# Editing a minibinder against a Streptomyces family I36 peptidase inhibitor

A site made mostly of loops poses a mixed chemical problem: a binder must cover greasy side chains while finding partners for the charges and exposed backbone groups between them. Here that surface belongs to a Streptomyces protein of peptidase inhibitor family I36, and the binder is a helical miniprotein of 77 residues. Nothing was measured; all structures and binding effects are computed predictions.

Target sequence: MTSIKIRTFAVALATIGATTLTASSAQAAQQGYDCDTGYVCFYSGPNGTGTRCAWLVDDPDWQGGNIQCNAFSVPRSIYNMGVAGYPDHIAYYQETDYVNRKGCTAPGQYGNLAGTYSIRSHKWHRSC

Starting binder sequence: MVELSEAAKKLARELAKTAPPELAEELGKIANGDFSPDPKSNSKFFKAIKKAELTPEQQEQVEEIIEYIREWVAQNQ

This is the structural model for those sequences.
């Protein structure tokens, strides 16, 4: 029987009340994720490891145009450092030009992706 | 090399007049063409936004500036 910690989404605080801290960015840094404020970062390995690709902007084709990063096509983890209240959600897509959406993250969210599909584009949205 | 639009510079100059000090400093860089498209400069601007307690109107102006910066950064990478 596993203790339930999911009722309070930012609960992983050891010493201070969970509801008073934005724990997601602090937890991400402790787990080794590195992403600049305002960016979305994808990683070739799980848990923020491997090669990092970082975008401030939409990218309609990871493999075309001004190539910002083409070191991998199958990301294994993501960290969304978008600024809350602006277009700050990231949707990511298997095909170019925002076709075949595979997932979406809110600002501050991080974690592993399935690792079973390639991603060719991503776009900032106000919501998922 | 694409230059940050004059519209973005003008909006940054106007918002800087009423923004909190840290954000006003970053907006001044945008307005004067001293803003760099690199991640550390952009992150500094976004950190200043996150700390600011903006009115709804100021938030709309900041969102517009962010859209200009995002497009400009894409054109200069």
């Amino acid at each position: 029987m596993t203790s339930i910690k999911i009722r309070t989404f930012a609960v992983a605080l050891a010493t201070i009340g969970a509801t008073t801290l934005t724990a997601s960015s602090a937890q991400a840094a402790q787990q080794g994720y590195d992403c600049d404020t305002g960016y979305v970062c994808f990683y070739s390995g799980p848990n923020g490891t491997g090669t990092r690709c970082a975008w401030l902007v939409d990218d309609p084709d990871w493999q075309g145009g001004n190539i910002q990063c083409n070191a991998f096509s199958v990301p294994r983890s993501i960290y969304n450092m978008g600024v809350a209240g602006y277009p700050d959600h990231i949707a990511y897509y298997q095909e170019t030009d925002y076709v075949n959406r595979k997932g979406c993250t809110a600002p501050g969210q991080y974690g592993n992706l399935a690792g079973t599909y390639s991603i060719r584009s991503h776009k900032w949205h106000r919501s998922c | 090399m694409v230059e940050l639009s004059e519209a973005a510079k003008k909006l940054a100059r106007e918002l800087a007049k009423t923004a909190p000090p840290e954000l006003a400093e970053e907006l001044g860089k945008i307005a004067n063409g001293d803003f760099s498209p690199d991640p550390k400069s952009n992150s500094k601007f976004f950190k200043a936004i996150k700390k600011a307690e903006l009115t709804p109107e100021q938030q709309e102006q900041v969102e517009e500036i962010i859209e200009y910066i995002r497009e400009w950064v894409a054109q200069n990478q």

All edits are in the binder, and each variant is compared with its parent, the best design up to that point.

## Variant 1

Phenylalanine 46 to aspartate in helix 3 comes with glutamine 77 to glutamate at the C-terminus. The starting design has no reliable placement on the target, so their original contacts are unknown.

Predicted affinity is lower, and the start remains the parent. This variant cannot be placed either, leaving no contacts to explain the loss.

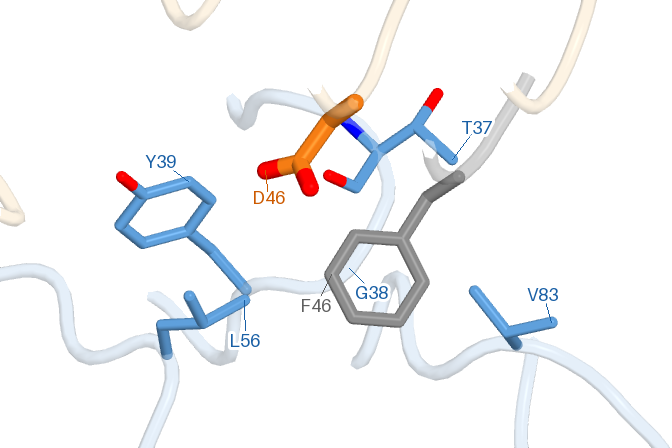
Phenylalanine 46 to aspartate, with the old side chain gray, the new one orange, and target residues including Thr37, Leu56 and Val83 blue. In every panel, a dashed line is a polar contact in that particular model; the text follows the consensus of the predictions, so the two can differ.

## Variant 2

The edits are isoleucine 49 to valine and lysine 50 to alanine in helix 3, plus glutamine 59 to lysine in helix 4. Again, the old contacts are unknown.

The predicted gain is large, and this becomes the parent. The binder now adopts a definite position: Val49 rests against target Tyr86, while Ala50 grazes target Val83 and Lys59 grazes target Tyr86. Smaller side chains may let helix 3 approach more closely, though no single edit can be credited.

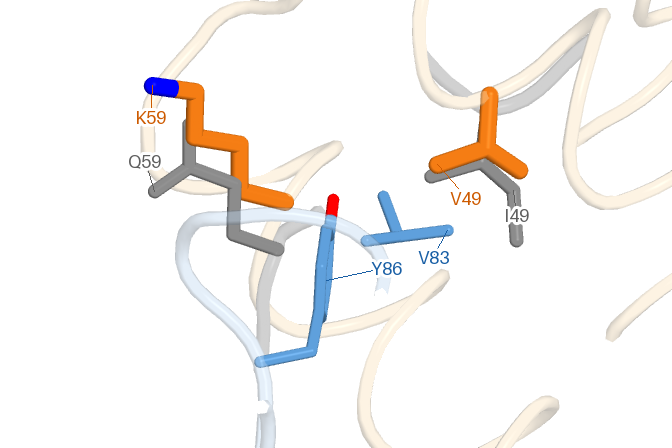
Isoleucine 49 to valine and glutamine 59 to lysine, with target Val83 and Tyr86.

## Variant 3

Helix 4 receives isoleucine 69 to phenylalanine and arginine 70 to isoleucine. Ile69 only brushes target Leu56, whereas Arg70 hydrogen-bonds to the backbone of target Leu56 and Pro87 and lies against target Val57 and Trp124.

The pair is predicted to weaken binding greatly. Phe69 finds no lasting contact, and Ile70 meets target Leu56, Val57 and Tyr86. Isoleucine's side chain cannot donate hydrogen bonds, so the new packing probably fails to repay their loss.

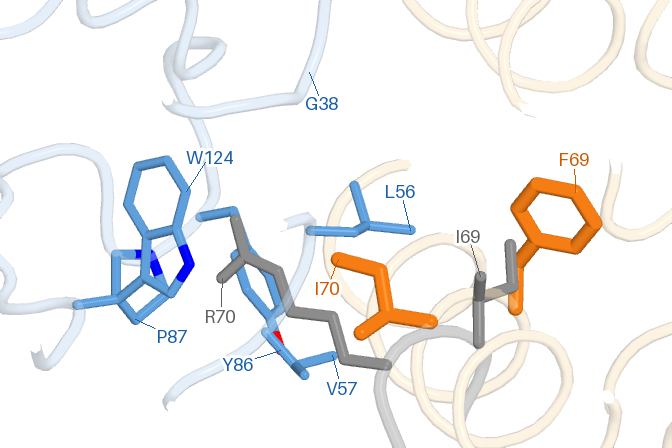
Isoleucine 69 to phenylalanine and arginine 70 to isoleucine, with target Leu56, Val57, Pro87 and Trp124.

## Variant 4

This combines asparagine 42 to glutamine, glutamate 63 to aspartate and glutamine 77 to histidine. Asn42 hydrogen-bonds to target Tyr39, Glu63 contacts target Tyr86 and forms a salt bridge with target Arg126, and Gln77 skims target Asn66 and Ile67.

The variant is predicted to bind more weakly. Gln42 sits against target Leu56, Asp63 keeps both partners, His77 meets target Pro60 and Asn66, and Ala50 settles onto target Val83. However, binder Lys40 loses its salt bridge to target Asp36, and binder Val73 leaves target Leu56, which may outweigh the additions.

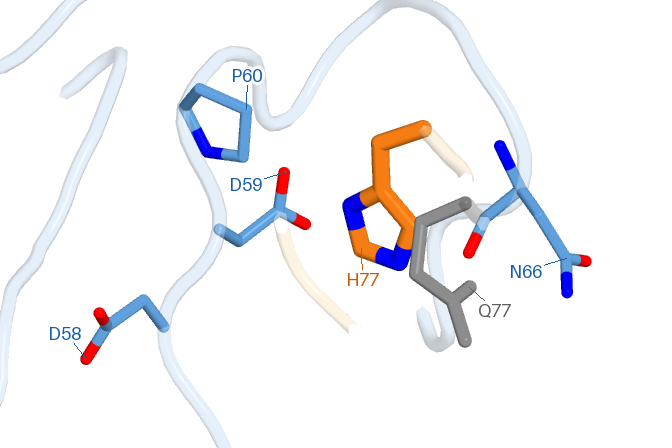
Glutamine 77 to histidine near target Pro60 and Asn66, with the parent overlaid on the new pose.

## Variant 5

Serine 43 to aspartate accompanies arginine 70 to isoleucine. Ser43 touches target Asp36 and hydrogen-bonds to the backbone of target Thr37, while Arg70 bonds to the target backbone at Leu56 and Pro87.

A large predicted loss follows, with no dependable binding arrangement. Both edits remove hydrogen-bond donors, and Asp43 may also repel target Asp36.

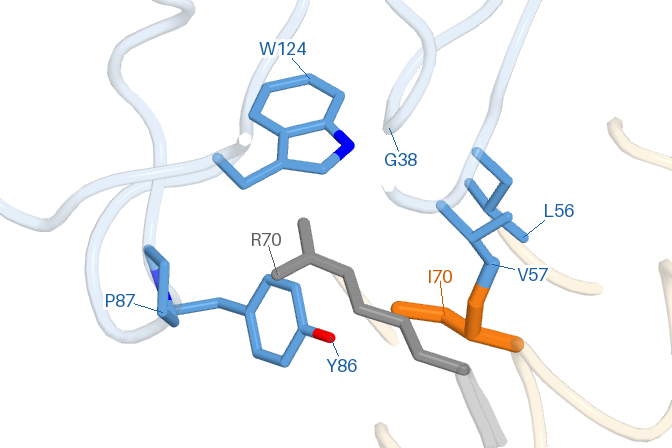
Arginine 70 to isoleucine, with target Leu56, Val57, Pro87 and Trp124.

## Variant 6

Two loop positions change: aspartate 38 to tryptophan and glutamine 77 to isoleucine. Asp38 has no consistent target contact, and Gln77 lightly touches target Asn66 and Ile67.

Predicted affinity is much lower, and the binder's placement becomes uncertain. Such sparse original contacts do not explain the drop.

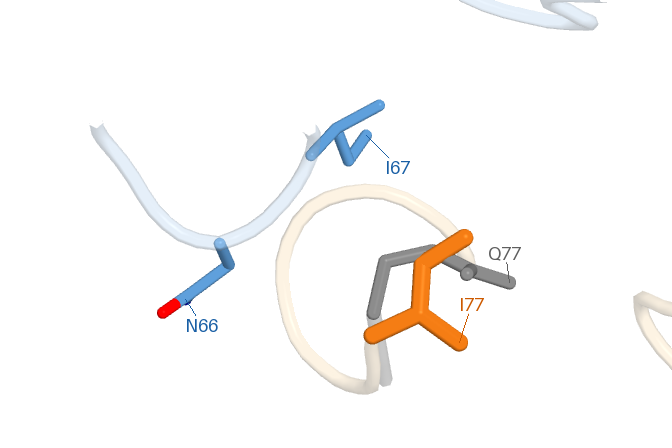
Glutamine 77 to isoleucine, with target Asn66 and Ile67.

## Variant 7

Here the edits are proline 39 to asparagine, lysine 40 to arginine and glutamate 67 to lysine. Pro39 leans on target Tyr39. Lys40 pairs with target Asp36, although it also lies near the like charge of target Arg52. Glu67 has no steady partner on the target.

The combination is predicted to be damaging. Asn39 and Arg40 only graze target Tyr39 and Asp36, respectively. Binder Asn42 gains contact with target Leu56, as does binder Glu63 with target Pro87, but these apparently cannot replace the proline packing and salt bridge.

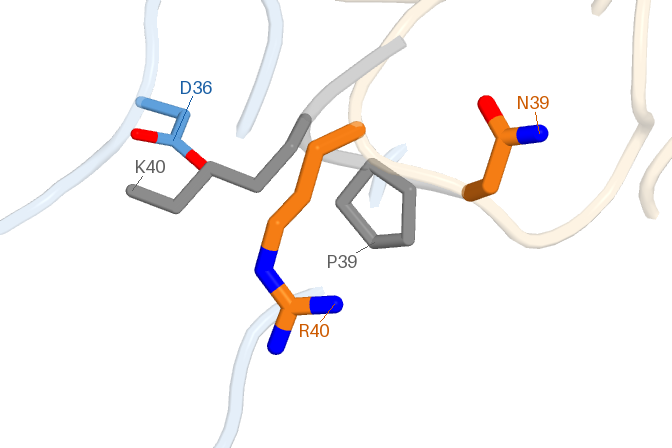
Proline 39 to asparagine and lysine 40 to arginine with target Asp36, the parent overlaid on the new pose.

## Variant 8

The sole edit is valine 62 to phenylalanine, at a helix 4 position that sits against target Tyr86.

It is predicted to weaken binding sharply, and no convincing complex emerges. The likely cause is crowding: both residues are hydrophobic, but a phenyl ring needs much more room.

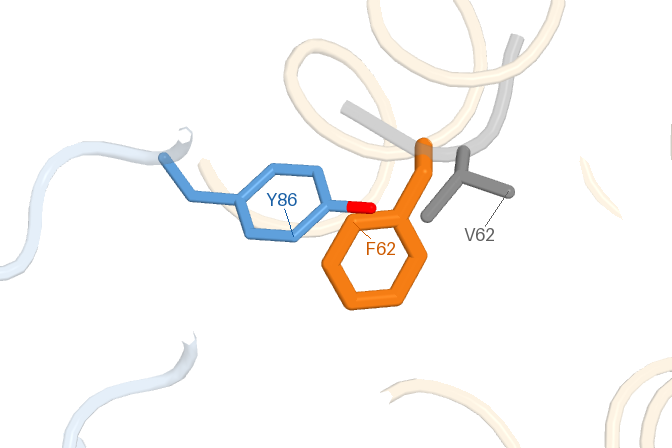
Valine 62 to phenylalanine, with target Tyr86.

## Variant 9

Valine 49 to tyrosine is paired with lysine 59 to phenylalanine. Val49 presses against target Tyr86, which Lys59 only just reaches.

The predicted loss is large, and the binder has no trustworthy position. Extra bulk around target Tyr86 is again a plausible cause, although the two edits cannot be separated.

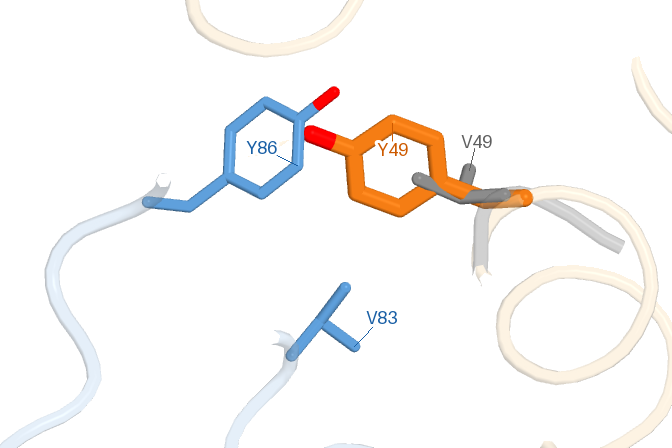
Valine 49 to tyrosine near target Val83 and Tyr86, with the variant overlaid on the parent's pose.

## Variant 10

Glutamate 63 to aspartate now appears alone. From helix 4, Glu63 touches target Tyr86 and forms a salt bridge with target Arg126.

This edit is predicted to strengthen binding greatly and is carried forward. Asp63 has the same partners, so the contacts alone do not explain the gain. Being one methylene shorter, it may hold the bridge with less flexibility or allow a closer fit. Its companions in variant 4 apparently masked the benefit.

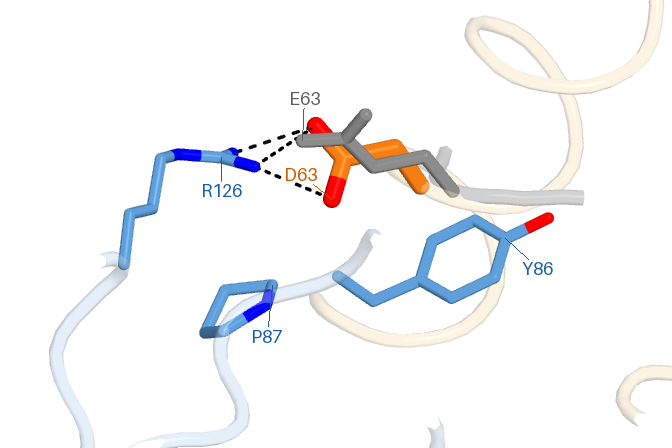
Glutamate 63 to aspartate, with target Tyr86, Pro87 and Arg126.

## Variant 11

Asparagine 42 to glutamine lengthens a helix 3 side chain that both lies against target Tyr39 and hydrogen-bonds to it.

Predicted affinity is far lower. Gln42 contacts target Leu56 instead, suggesting that in this parent the longer amide cannot line up with the tyrosine.

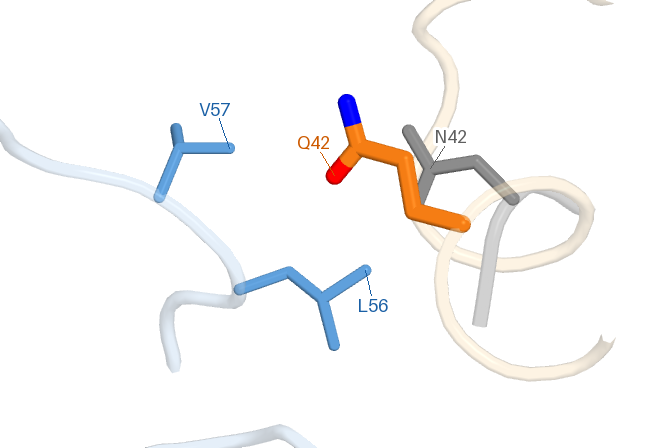
Asparagine 42 to glutamine near target Leu56 and Val57, with the parent overlaid on the new pose.

## Variant 12

Serine 43 to arginine, aspartate 63 to glutamate and alanine 74 to glutamine come together. Ser43 bonds to the backbone of target Thr37, Asp63 engages target Tyr86 and Arg126, and Ala74 brushes target Val57, Asn66 and Ile67.

The set is predicted to be very damaging. Arg43 and Gln74 scarcely reach target Asp36 and Asp58, respectively, while Glu63 keeps both partners and adds target Pro87. The bond to target Thr37 disappears, as do those from binder Lys40 to target Asp36 and binder Asn42 to target Tyr39. Losing this polar network probably compounds the reversal at position 63.

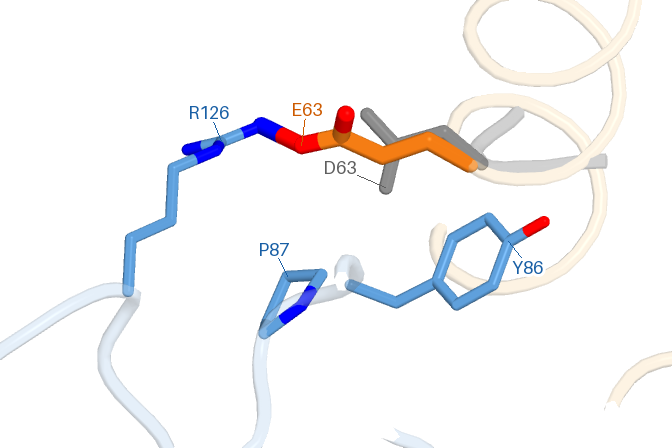
Aspartate 63 to glutamate, with target Tyr86, Pro87 and Arg126.

## Variant 13

Lysine 40 to asparagine joins aspartate 63 to methionine. The old residues form salt bridges with target Asp36 and Arg126, respectively.

This variant is predicted to bind far more weakly and cannot be reliably positioned. Neither neutral replacement can form a salt bridge, which likely accounts for the loss.

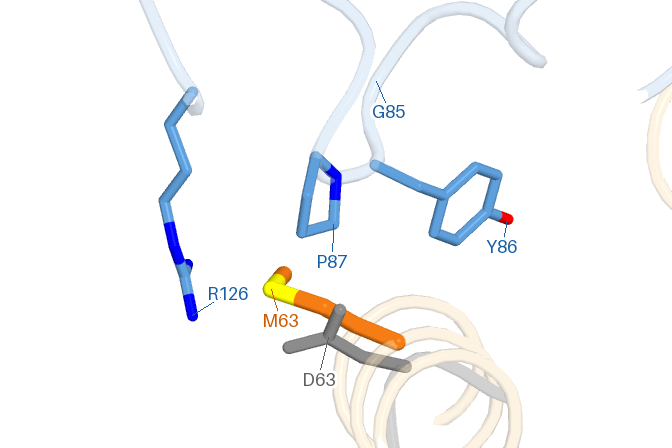
Aspartate 63 to methionine, with target Tyr86, Pro87 and Arg126.

## Variant 14

Proline 37 to leucine, in the loop before helix 3, is combined with asparagine 42 to glutamine. Pro37 grazes target Tyr39, and Asn42 packs against and hydrogen-bonds to the same residue.

Predicted affinity is higher, and both edits enter the parent. Leu37 makes no persistent target contact, yet Gln42 now hydrogen-bonds to target Tyr39. Binder Ser43 adds packing against target Thr37, and binder Gln77 gains a backbone hydrogen bond with target Asn66. Only Leu37 distinguishes this from variant 11, so removing the rigid proline may let the loop accommodate glutamine. Leu37 is untested alone.

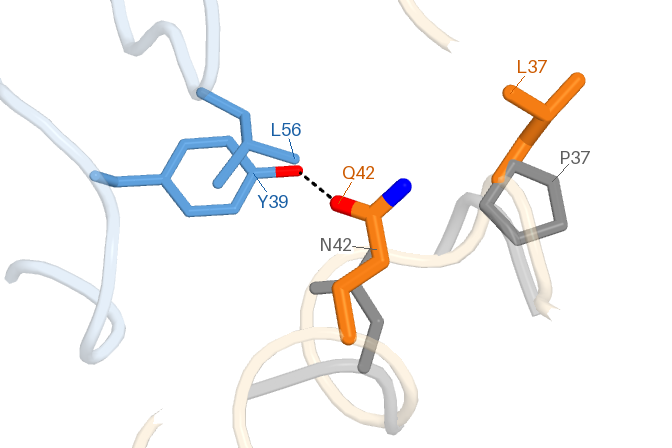
Proline 37 to leucine and asparagine 42 to glutamine, with target Tyr39 and Leu56.

## Variant 15

The edits are aspartate 63 to glutamate, isoleucine 66 to leucine and glutamine 77 to serine. Asp63 and Ile66 both contact target Tyr86, with Asp63 also bridging to target Arg126. Gln77 engages target Asn66 and Ile67.

The result is a large predicted loss, with no well-defined complex. Variant 10 makes Glu63 a suspect, though altered branching at 66 or a shorter terminal side chain could contribute.

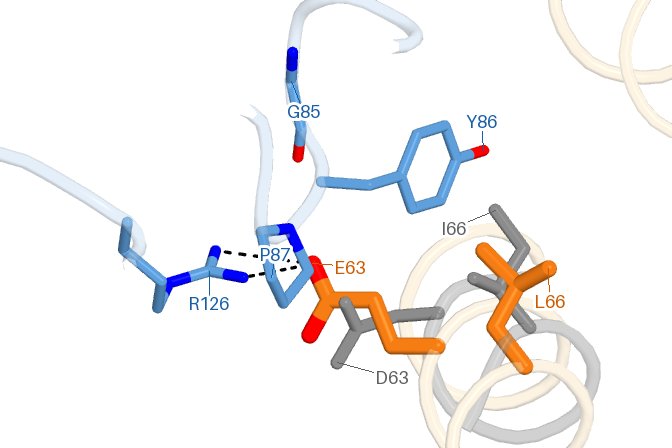
Aspartate 63 to glutamate and isoleucine 66 to leucine, with target Tyr86, Pro87 and Arg126.

## Variant 16

Lysine 47 to arginine changes a helix 3 residue lying against target Thr37.

The edit is predicted to be tolerated, with essentially no change, and is not adopted. Arg47 makes the same contact, suggesting that either long, positive side chain serves.

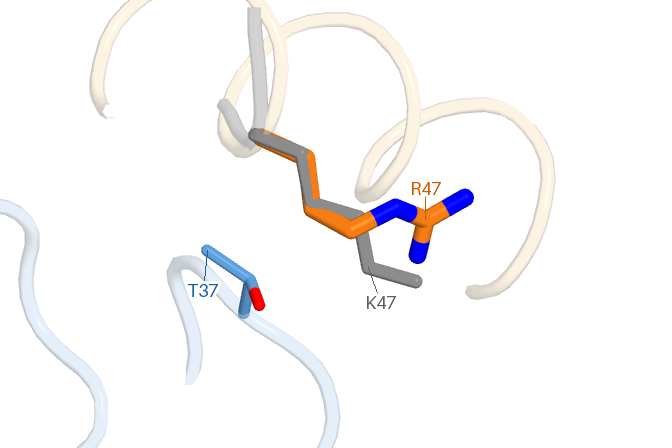
Lysine 47 to arginine, with target Thr37.

## Variant 17

Phenylalanine 46 to alanine comes with isoleucine 66 to methionine. Phe46 spans target Thr37, Gly38, Leu56 and Val83, while Ile66 rests on target Tyr86.

Predicted affinity falls steeply, and the binder has no clear placement. Alanine probably leaves a cavity where the ring was, and flexible methionine may fit the target tyrosine less well.

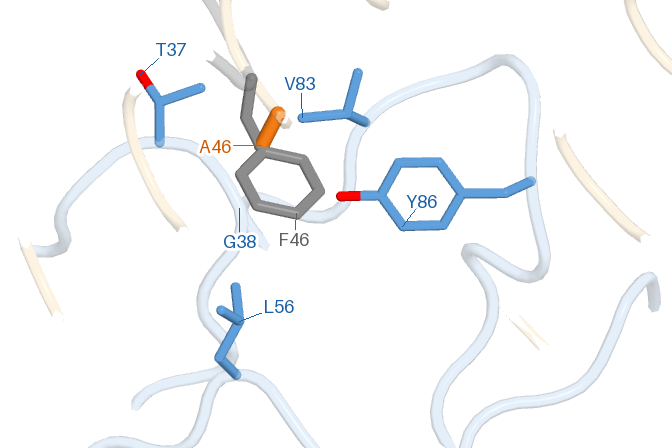
Phenylalanine 46 to alanine, with target Thr37, Gly38, Leu56 and Val83.

## The resulting design and what the target favors

Variant 14 is the overall best, with a confidently modelled interface and far higher predicted affinity than the start. It carries the new residues Leu37, Gln42, Val49, Ala50, Lys59 and Asp63.

Final binder sequence: MVELSEAAKKLARELAKTAPPELAEELGKIANGDFSLDPKSQSKFFKAVAKAELTPEQKEQVDEIIEYIREWVAQNQ

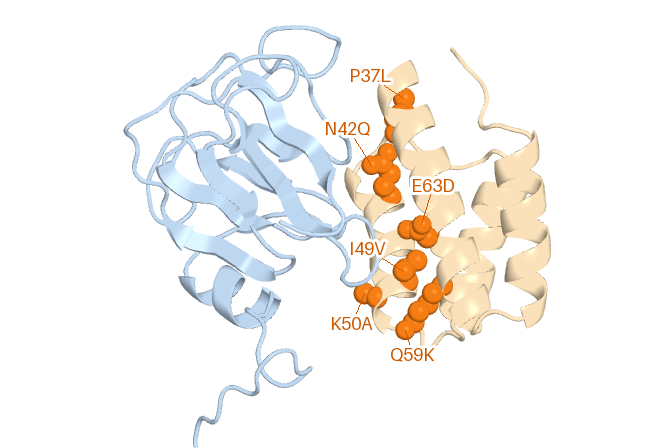
The whole final complex, with the target pale blue, the binder pale orange, and side chains that differ from the start as orange spheres.

The predictions favor surrounding target Tyr86 with compact aliphatic side chains, namely binder Val49, Val62 and Ile66. An aromatic ring appears to belong at binder position 46, across target Leu56 and Val83, while binder Val73 and Ala74 cover target Val57.

Around that core, they favor polar groups with suitable reach. The clearest case is aspartate over glutamate at binder position 63, opposite target Arg126. Binder Lys40 pairs with target Asp36, and binder Ser43 and Arg70 donate hydrogen bonds to the target backbone, although these three are only ever edited in combinations. Binder position 42 needs an amide that meets target Tyr39, with glutamine favored only alongside Leu37. Position 47 accepts lysine or arginine.

The predictions argue against crowding target Tyr86 with aromatic rings, stripping the ring from binder position 46, or trading salt bridges and backbone hydrogen bonds for extra hydrophobic surface.